Q: The site on this GFA family protein from Ciceribacter mixes aromatic and aliphatic side chains, a proline-rich tail and a patch of opposing charges. How can a nanobody cover the greasy parts while satisfying the polar ones?

The target is: MPSNDELPQERRLRGGCMCEAVTYEVADNFLYAINCHCSKCRRTTGSAFKPIAGVAVEDFEVTAGTDNLFRHGDPDGIHDMHCRTCGSLVYSWIAERGTVKVHVPMGTLMDAPSIRPAMHIFVGSKAPWFEITDDLPQYVSFPP

The starting nanobody is: EVQLVESGGGLVQAGGSLRLSCVASGIRGGLYFAAWYRQPPGNERDWVATIFFDDTRYADSVKGRFTVSRDNAKNTLYLQMNSLEPEDTATYYCWDFLNQIWGQGTLVTVSS

Predicted starting complex, target first:
Amino acid sequence: MPSNDELPQERRLRGGCMCEAVTYEVADNFLYAINCHCSKCRRTTGSAFKPIAGVAVEDFEVTAGTDNLFRHGDPDGIHDMHCRTCGSLVYSWIAERGTVKVHVPMGTLMDAPSIRPAMHIFVGSKAPWFEITDDLPQYVSFPP
Amino acid sequence: EVQLVESGGGLVQAGGSLRLSCVASGIRGGLYFAAWYRQPPGNERDWVATIFFDDTRYADSVKGRFTVSRDNAKNTLYLQMNSLEPEDTATYYCWDFLNQIWGQGTLVTVSS
């Protein structure tokens, strides 16, 4: 079996919406993290970009306020889950090719994750009032 | 340590088919953001195909002939190459966008 001594410990990170009516826990075992500058991500968050951390569904659990979630999008596919009370985007459900992943907007994490974003995507739609100052790869849409 | 190992290359006649594999080890969550590149003898590496989330994209020179796919359970990226032409002769490399690493390459030679 592969060793876990070079991986983050299996600590649980807390997160939730602004009003804390909806809370979750997630294992600090993310698959990827990216910054998305597409217009949908900017508009749904009200931000210059959406910092997305992807995680296996088995590693993510809503711990309170399940009945306070509002779904936007395809219930059988890709959809966003918002807090009905405060509006925060809490997580997105990504169903594809027979698998499910959860996208956590990294701003909803209350504990610091070990992963950091690896790239900027959809910078062709980047907010003109925001400047990227890191050295991460930037892609107009997806990498070629 | 993260490593990518390509295999499946070889000598094939024009019009033939090959399937390349890129097996990843030490990677969390499979090859969600990955690509195939190729380097013809004496030339630079050229982009061939990308898989990114559920989206696939192809260089014009291979559209309709090559198909990229992924098996997350096996941490493996595939390149199915059909209707091969002598111009497809190259060393084929797997690239992982997340970790920004290359595999060692597998040689494909297409004879006329």
């Amino acid at each position: 079996m592969p060793s876990n001594d070079e991986l983050p410990q299996e600590r649980r990170l807390r997160g939730g919406c602004m009003c804390e009516a909806v809370t979750y826990e997630v294992a600090d075992n993310f698959l990827y993290a990216i910054n998305c500058h597409c217009s949908k991500c900017r508009r749904t968050t009200g931000s210059a970009f959406k910092p997305i951390a992807g995680v296996a569904v088995e590693d993510f659990e809503v711990t309170a306020g399940t009945d306070n979630l509002f779904r936007h999008g395809d219930p059988d596919g890709i959809h966003d889950m918002h807090c009905r009370t405060c509006g925060s985007l809490v997580y997105s459900w990504i169903a594809e090719r027979g698998t499910v992943k959860v996208h956590v907007p990294m701003g909803t994490l209350m504990d610091a994750p070990s992963i950091r974003p690896a790239m900027h995507i959809f910078v062709g739609s980047k907010a003109p009032w925001f400047e990227i100052t890191d050295d991460l790869p930037q892609y107009v849409s997806f990498p070629p | 340590e993260v490593q990518l190992v390509e295999s499946g290359g070889g000598l094939v006649q024009a019009g033939g088919s090959l399937r390349l594999s890129c097996v990843a080890s030490g990677i969390r969550g499979g090859l969600y953001f990955a690509a195939w590149y190729r380097q013809p003898p004496g030339n630079e590496r050229d982009w061939v195909a990308t898989i990114f989330f559920d989206d696939t994209r192809y260089a014009d020179s291979v559209k309709g002939r090559f198909t990229v796919s992924r098996d997350n359970a096996k941490n493996t990226l595939y390149l199915q190459m059909n209707s091969l032409e002598p111009e497809d002769t190259a060393t084929y490399y797997c690239w992982d966008f997340l970790n920004q690493i290359w595999g060692q390459g597998t040689l494909v030679t297409v004879s006329s």

A: Successive substitutions offer clues, though all structures and outcomes here are computed, not measured, and may be mistaken. Numbering runs sequentially along each chain, without an antibody scheme. The starting design is the current lead until a trial beats it.

Q: What comes of R28→L in CDR1 with F97→G in CDR3?

A: The pair underperforms badly in silico, with no reliable placement on the target. Binder R28 only grazes the surface, whereas F97 rests against target Y139 and P143, so losing that ring is the likelier cost.

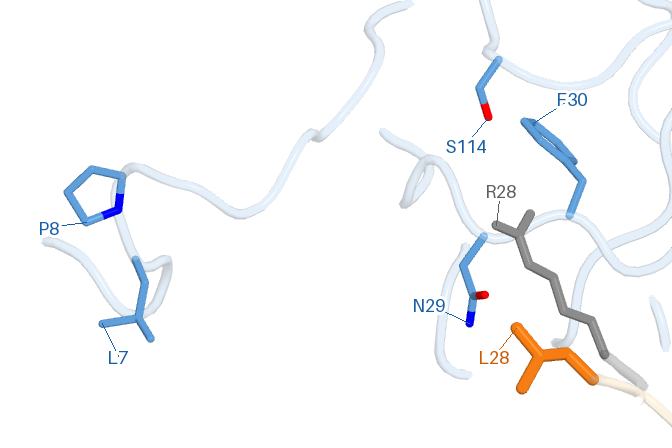
R28→L is shown with the old side chain gray, the new one orange, and target residues including N29, F30 and S114 blue. These views use one predicted model apiece and draw its polar contacts as dashes; the text follows the consensus of the predictions, so the two can differ.

Q: And G29→Y in CDR1, T50→D in CDR2 and F97→T?

A: A much weaker binder is expected, and its position is uncertain. The F97 ring goes again, and an acid replaces binder T50, which hydrogen-bonds to the backbone of target P144. Charge may be unwelcome there.

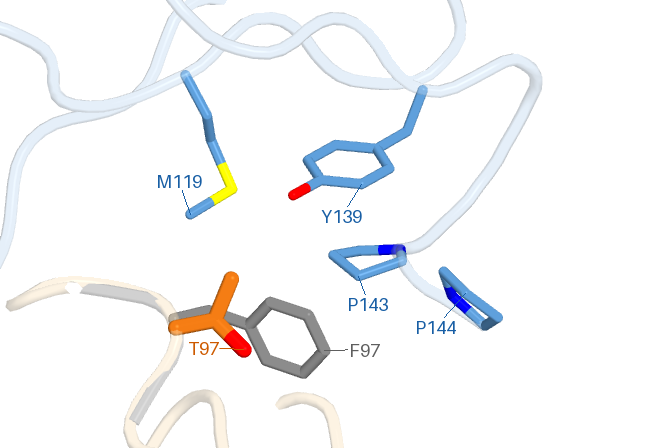
F97→T is laid onto the earlier pose, with target Y139, P143 and P144.

Q: How about F33→K in CDR1, with F53→M and D55→Y in CDR2?

A: This trial underperforms severely in silico and yields no trustworthy pose. Binder F33 and F53 both lean on target Y32, with F53 also reaching I34, H103 and F142. Lysine plausibly suits that greasy patch poorly.

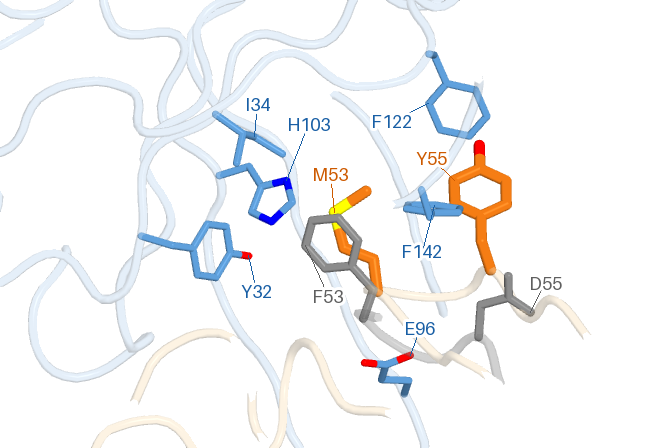
F53→M and D55→Y appear with target Y32, I34, H103 and F142.

Q: What about Y32→S in CDR1, alongside T50→E and D55→P?

A: Binding is expected to be far weaker, with no clear docking geometry. Serine probably cannot span target L31, Y32 and K101 as the binder's tyrosine does, though the acid or the rigid proline could also hurt.

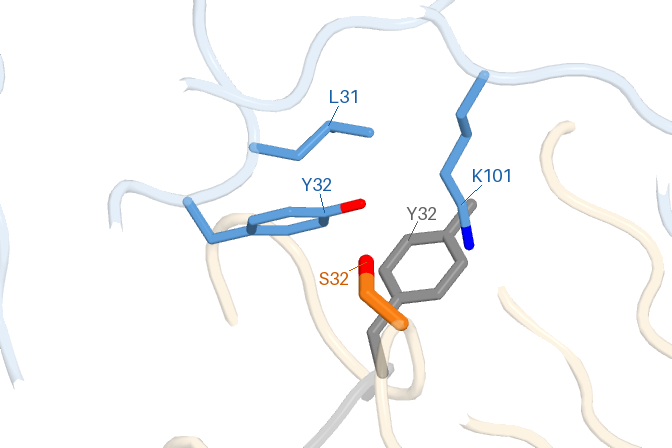
Binder Y32→S is drawn with target L31, Y32 and K101.

Q: Suppose R28→N and F97→L accompany D54→L in CDR2?

A: The variant underperforms in silico. Binder D54 lies against target E96 and R97, so leucine removes a possible repulsion from E96 but brings grease to a charged patch. Without a dependable pose, the cause stays open.

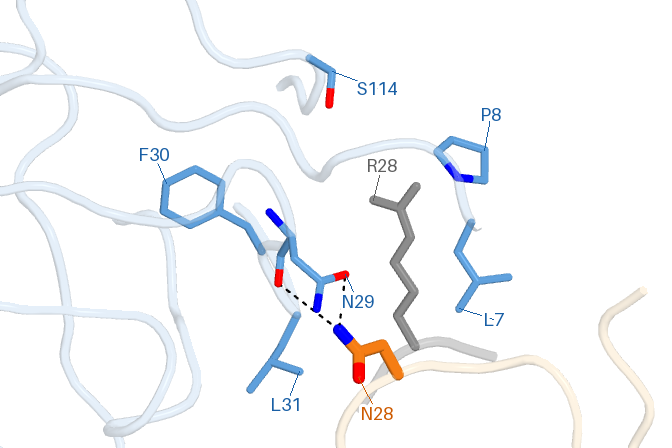
R28→N is shown with target N29, F30, L31 and S114.

Q: What do T50→L and F53→L do in CDR2?

A: Together they outperform the start in silico and give the current lead. Binder L50 trades the hydrogen bond to target P144 for nonpolar contact with F142 and P143, while framework W47 also loses its bond to P144. L53 retains only target Y32. Better packing against the tail may outweigh these losses, but neither substitution is isolated.

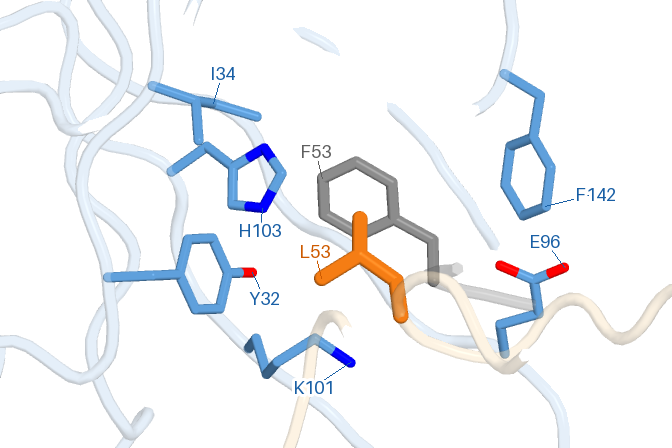
F53→L appears with target Y32, I34, H103 and F142.

Q: On that background, what of R28→V, R57→Y in CDR2 and Q100→L in CDR3?

A: They underperform heavily in silico, leaving the pose unresolved. In the current lead, R28 hydrogen-bonds to target N29, R57 meets F142 and Q100 meets P137. Valine's side chain cannot hydrogen-bond, which may contribute.

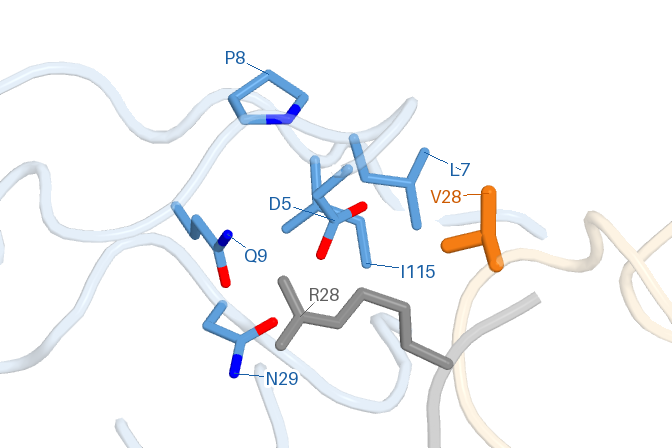
R28→V is laid onto the earlier pose, with target L7, P8 and N29.

Q: And F52→V, L53→E and D54→N, all in CDR2?

A: This is expected to be a far weaker binder, with no convincing placement. Binder F52 covers target M119, I121, F142 and P143, and D54 now forms a salt bridge with target K101. Asparagine cannot keep that charge pairing, valine has less reach, and glutamate may dislike the ring of target Y32.

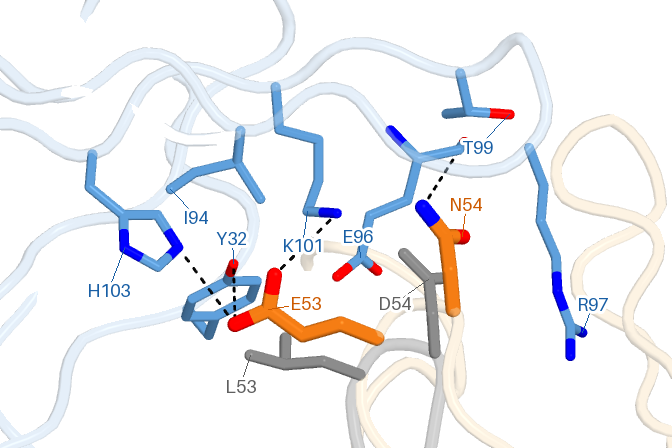
D54→N and L53→E are drawn with target Y32, E96, R97 and K101.

Q: How do D54→Q, R57→V and, in CDR3, L98→I fare?

A: They underperform in silico. Binder Q54 keeps a backbone hydrogen bond to target R97 and adds a hydrogen bond to T99, but forfeits the K101 salt bridge. V57 meets target P143 instead of F142, and I98 adds A118 to its Y32 contact. The lost charge pair may outweigh the gains.

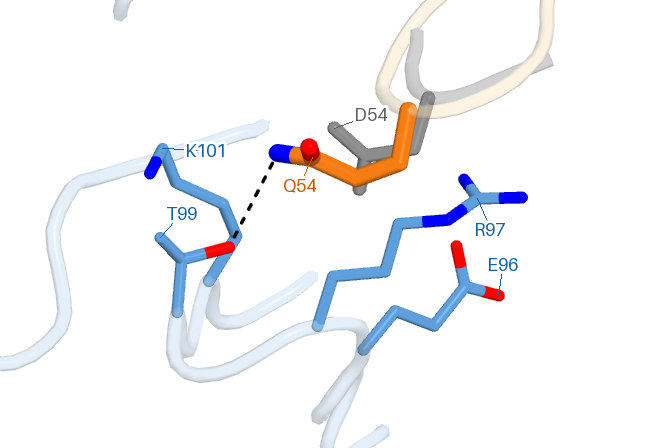
D54→Q is shown with target E96, R97, T99 and K101.

Q: What happens with D55→M, R57→Q and L98→Y?

A: A stronger binder is expected, and all three pass into the current lead. Where binder L98 touches only target Y32, Y98 also reaches I34, A118 and M119 and hydrogen-bonds to the A33 backbone. M55 and Q57 give up close contact with target F142, so tyrosine, offering both a broad ring and a polar group, is the likeliest contributor.

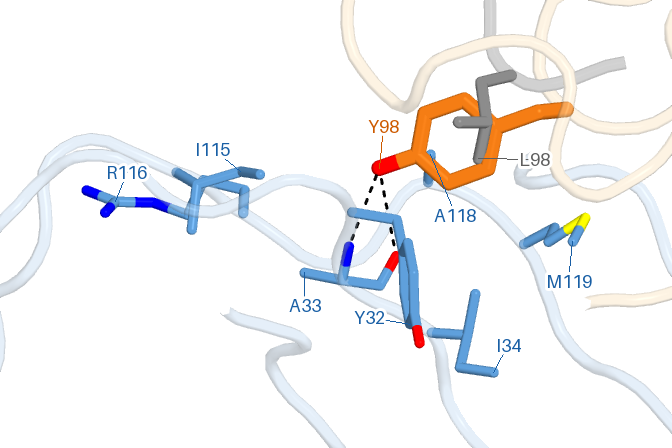
L98→Y appears with target Y32, A33, I34, A118 and M119.

Q: What about G29→S, F52→L and L53→I?

A: This set outperforms in silico and becomes the current lead. Branched I53 adds target K101 to its Y32 contact, perhaps fitting more snugly. Binder S29 rests on target L31 in place of a backbone hydrogen bond, and L52 keeps F142 while releasing I121 and F122. The contacts only partly explain the gain.

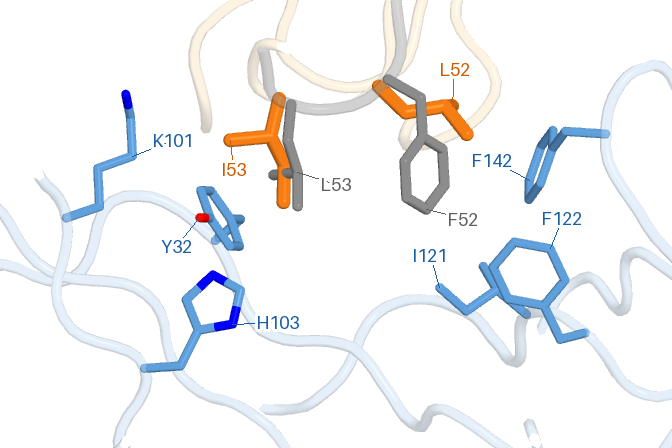
L53→I and F52→L are drawn with target Y32, K101, I121, F122 and F142.

Q: And I53→Y with D54→E?

A: The pair is expected to bind much more weakly. The nanobody shifts: Y53 hydrogen-bonds to target H103, and E54 lies against I78, abandoning R97, T99 and K101. Since the charge is preserved, the extra size of either side chain may be responsible.

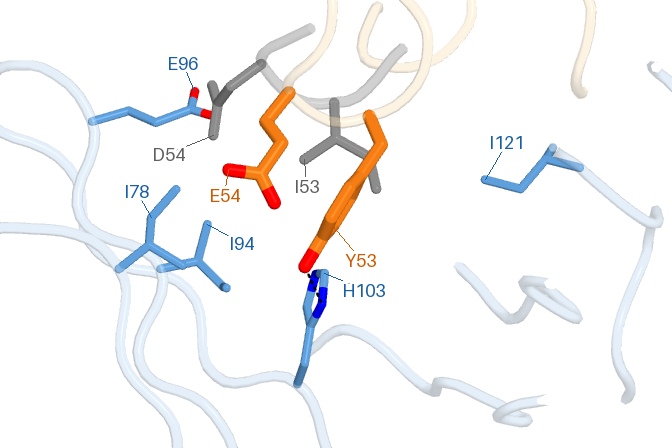
D54→E and I53→Y appear with target I78, E96 and H103, the old binder laid onto the new pose.

Q: How does CDR3 take F97→W and Y98→V?

A: The variant performs about equally in silico, so the current lead stays. Binder W97 preserves the contacts of F97 with target Y139, F142 and P144, V98 keeps only M119, and Q100 gains a hydrogen bond to Y139. Either the changes offset each other or Y98 matters less than its contacts suggest.

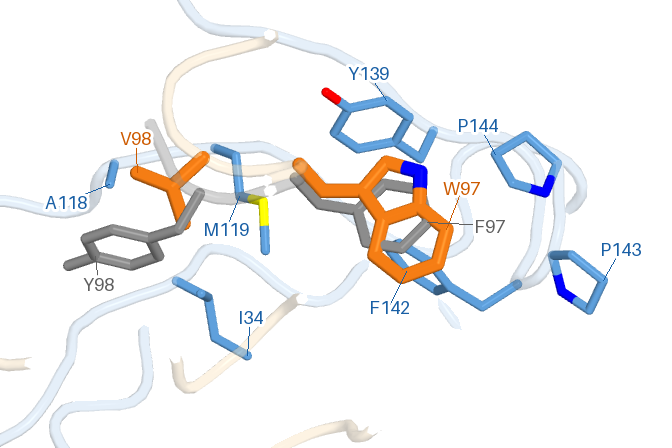
F97→W and Y98→V are shown with target M119, Y139, F142 and P144.

Q: What follows from binder Y32→D, I53→L and Y98→L?

A: They underperform by a wide margin in silico. D32 forms a salt bridge with target K101 but sits near the like-charged E96. The pose moves, binder D54 loses its bonds to R97 and T99, and L98 lacks the A33 bond. The new charge pair apparently cannot repay so much disruption.

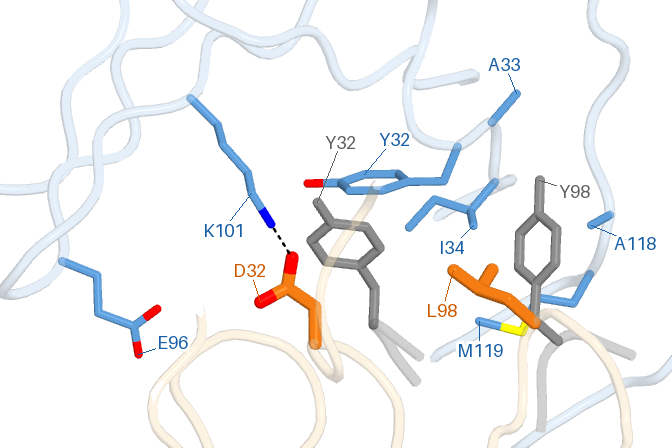
Y98→L and Y32→D are drawn with target Y32, A33, E96, K101 and M119.

Q: And F33→Y, I53→L and Q100→R?

A: The result is expected to be a weaker binder. Y33 and R100 keep their predecessors' partners, but L53 only skims the target, and D54 loses its links to T99 and K101. That loosening may be the cost, despite new bonds from framework R70 and N72 to target E96 and T99.

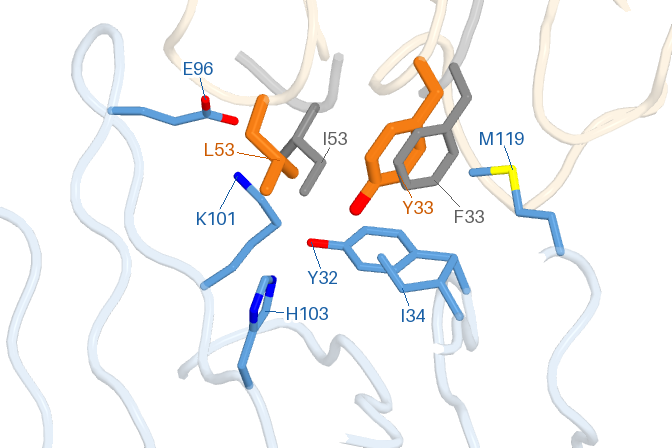
F33→Y and I53→L appear with target Y32, I34, K101 and M119.

Q: Which design comes out best overall?

A: The one carrying G29→S, T50→L, F52→L, F53→I, D55→M, R57→Q and L98→Y. It far outperforms the start in silico, with a confidently modelled interface.

Its sequence is: EVQLVESGGGLVQAGGSLRLSCVASGIRSGLYFAAWYRQPPGNERDWVALILIDMTQYADSVKGRFTVSRDNAKNTLYLQMNSLEPEDTATYYCWDFYNQIWGQGTLVTVSS

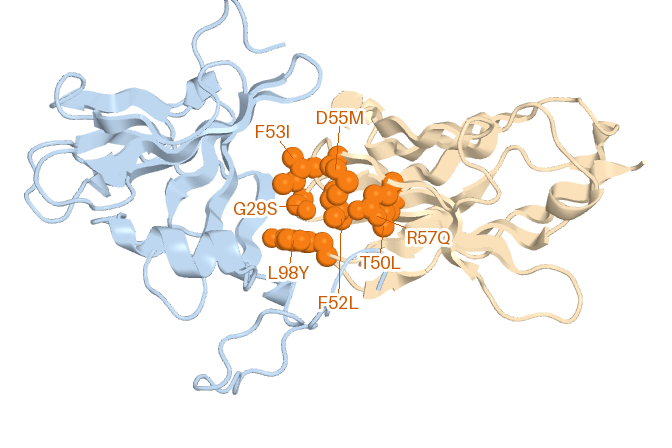
The whole complex shows the target pale blue, the binder pale orange and side chains that differ from the start as orange spheres.

Q: So what does this target want from a binder?

A: The predictions favor nonpolar coverage beside a polar anchor, though grouped substitutions make each assignment tentative. Binder aromatics Y32 and F33, with branched I53, cover the strand around target Y32. Leucines at binder 50 and 52 and an aromatic at 97 meet the target's tail. Binder Y98 spans target Y32 to M119 across the surface, although valine is tolerated alongside W97. The anchor is the short, acidic binder D54, engaging target R97, T99 and K101.

The predictions disfavor combinations that replace D54, strip the ring from binder 32, 33 or 97, or put an acid at binder 50 or 53.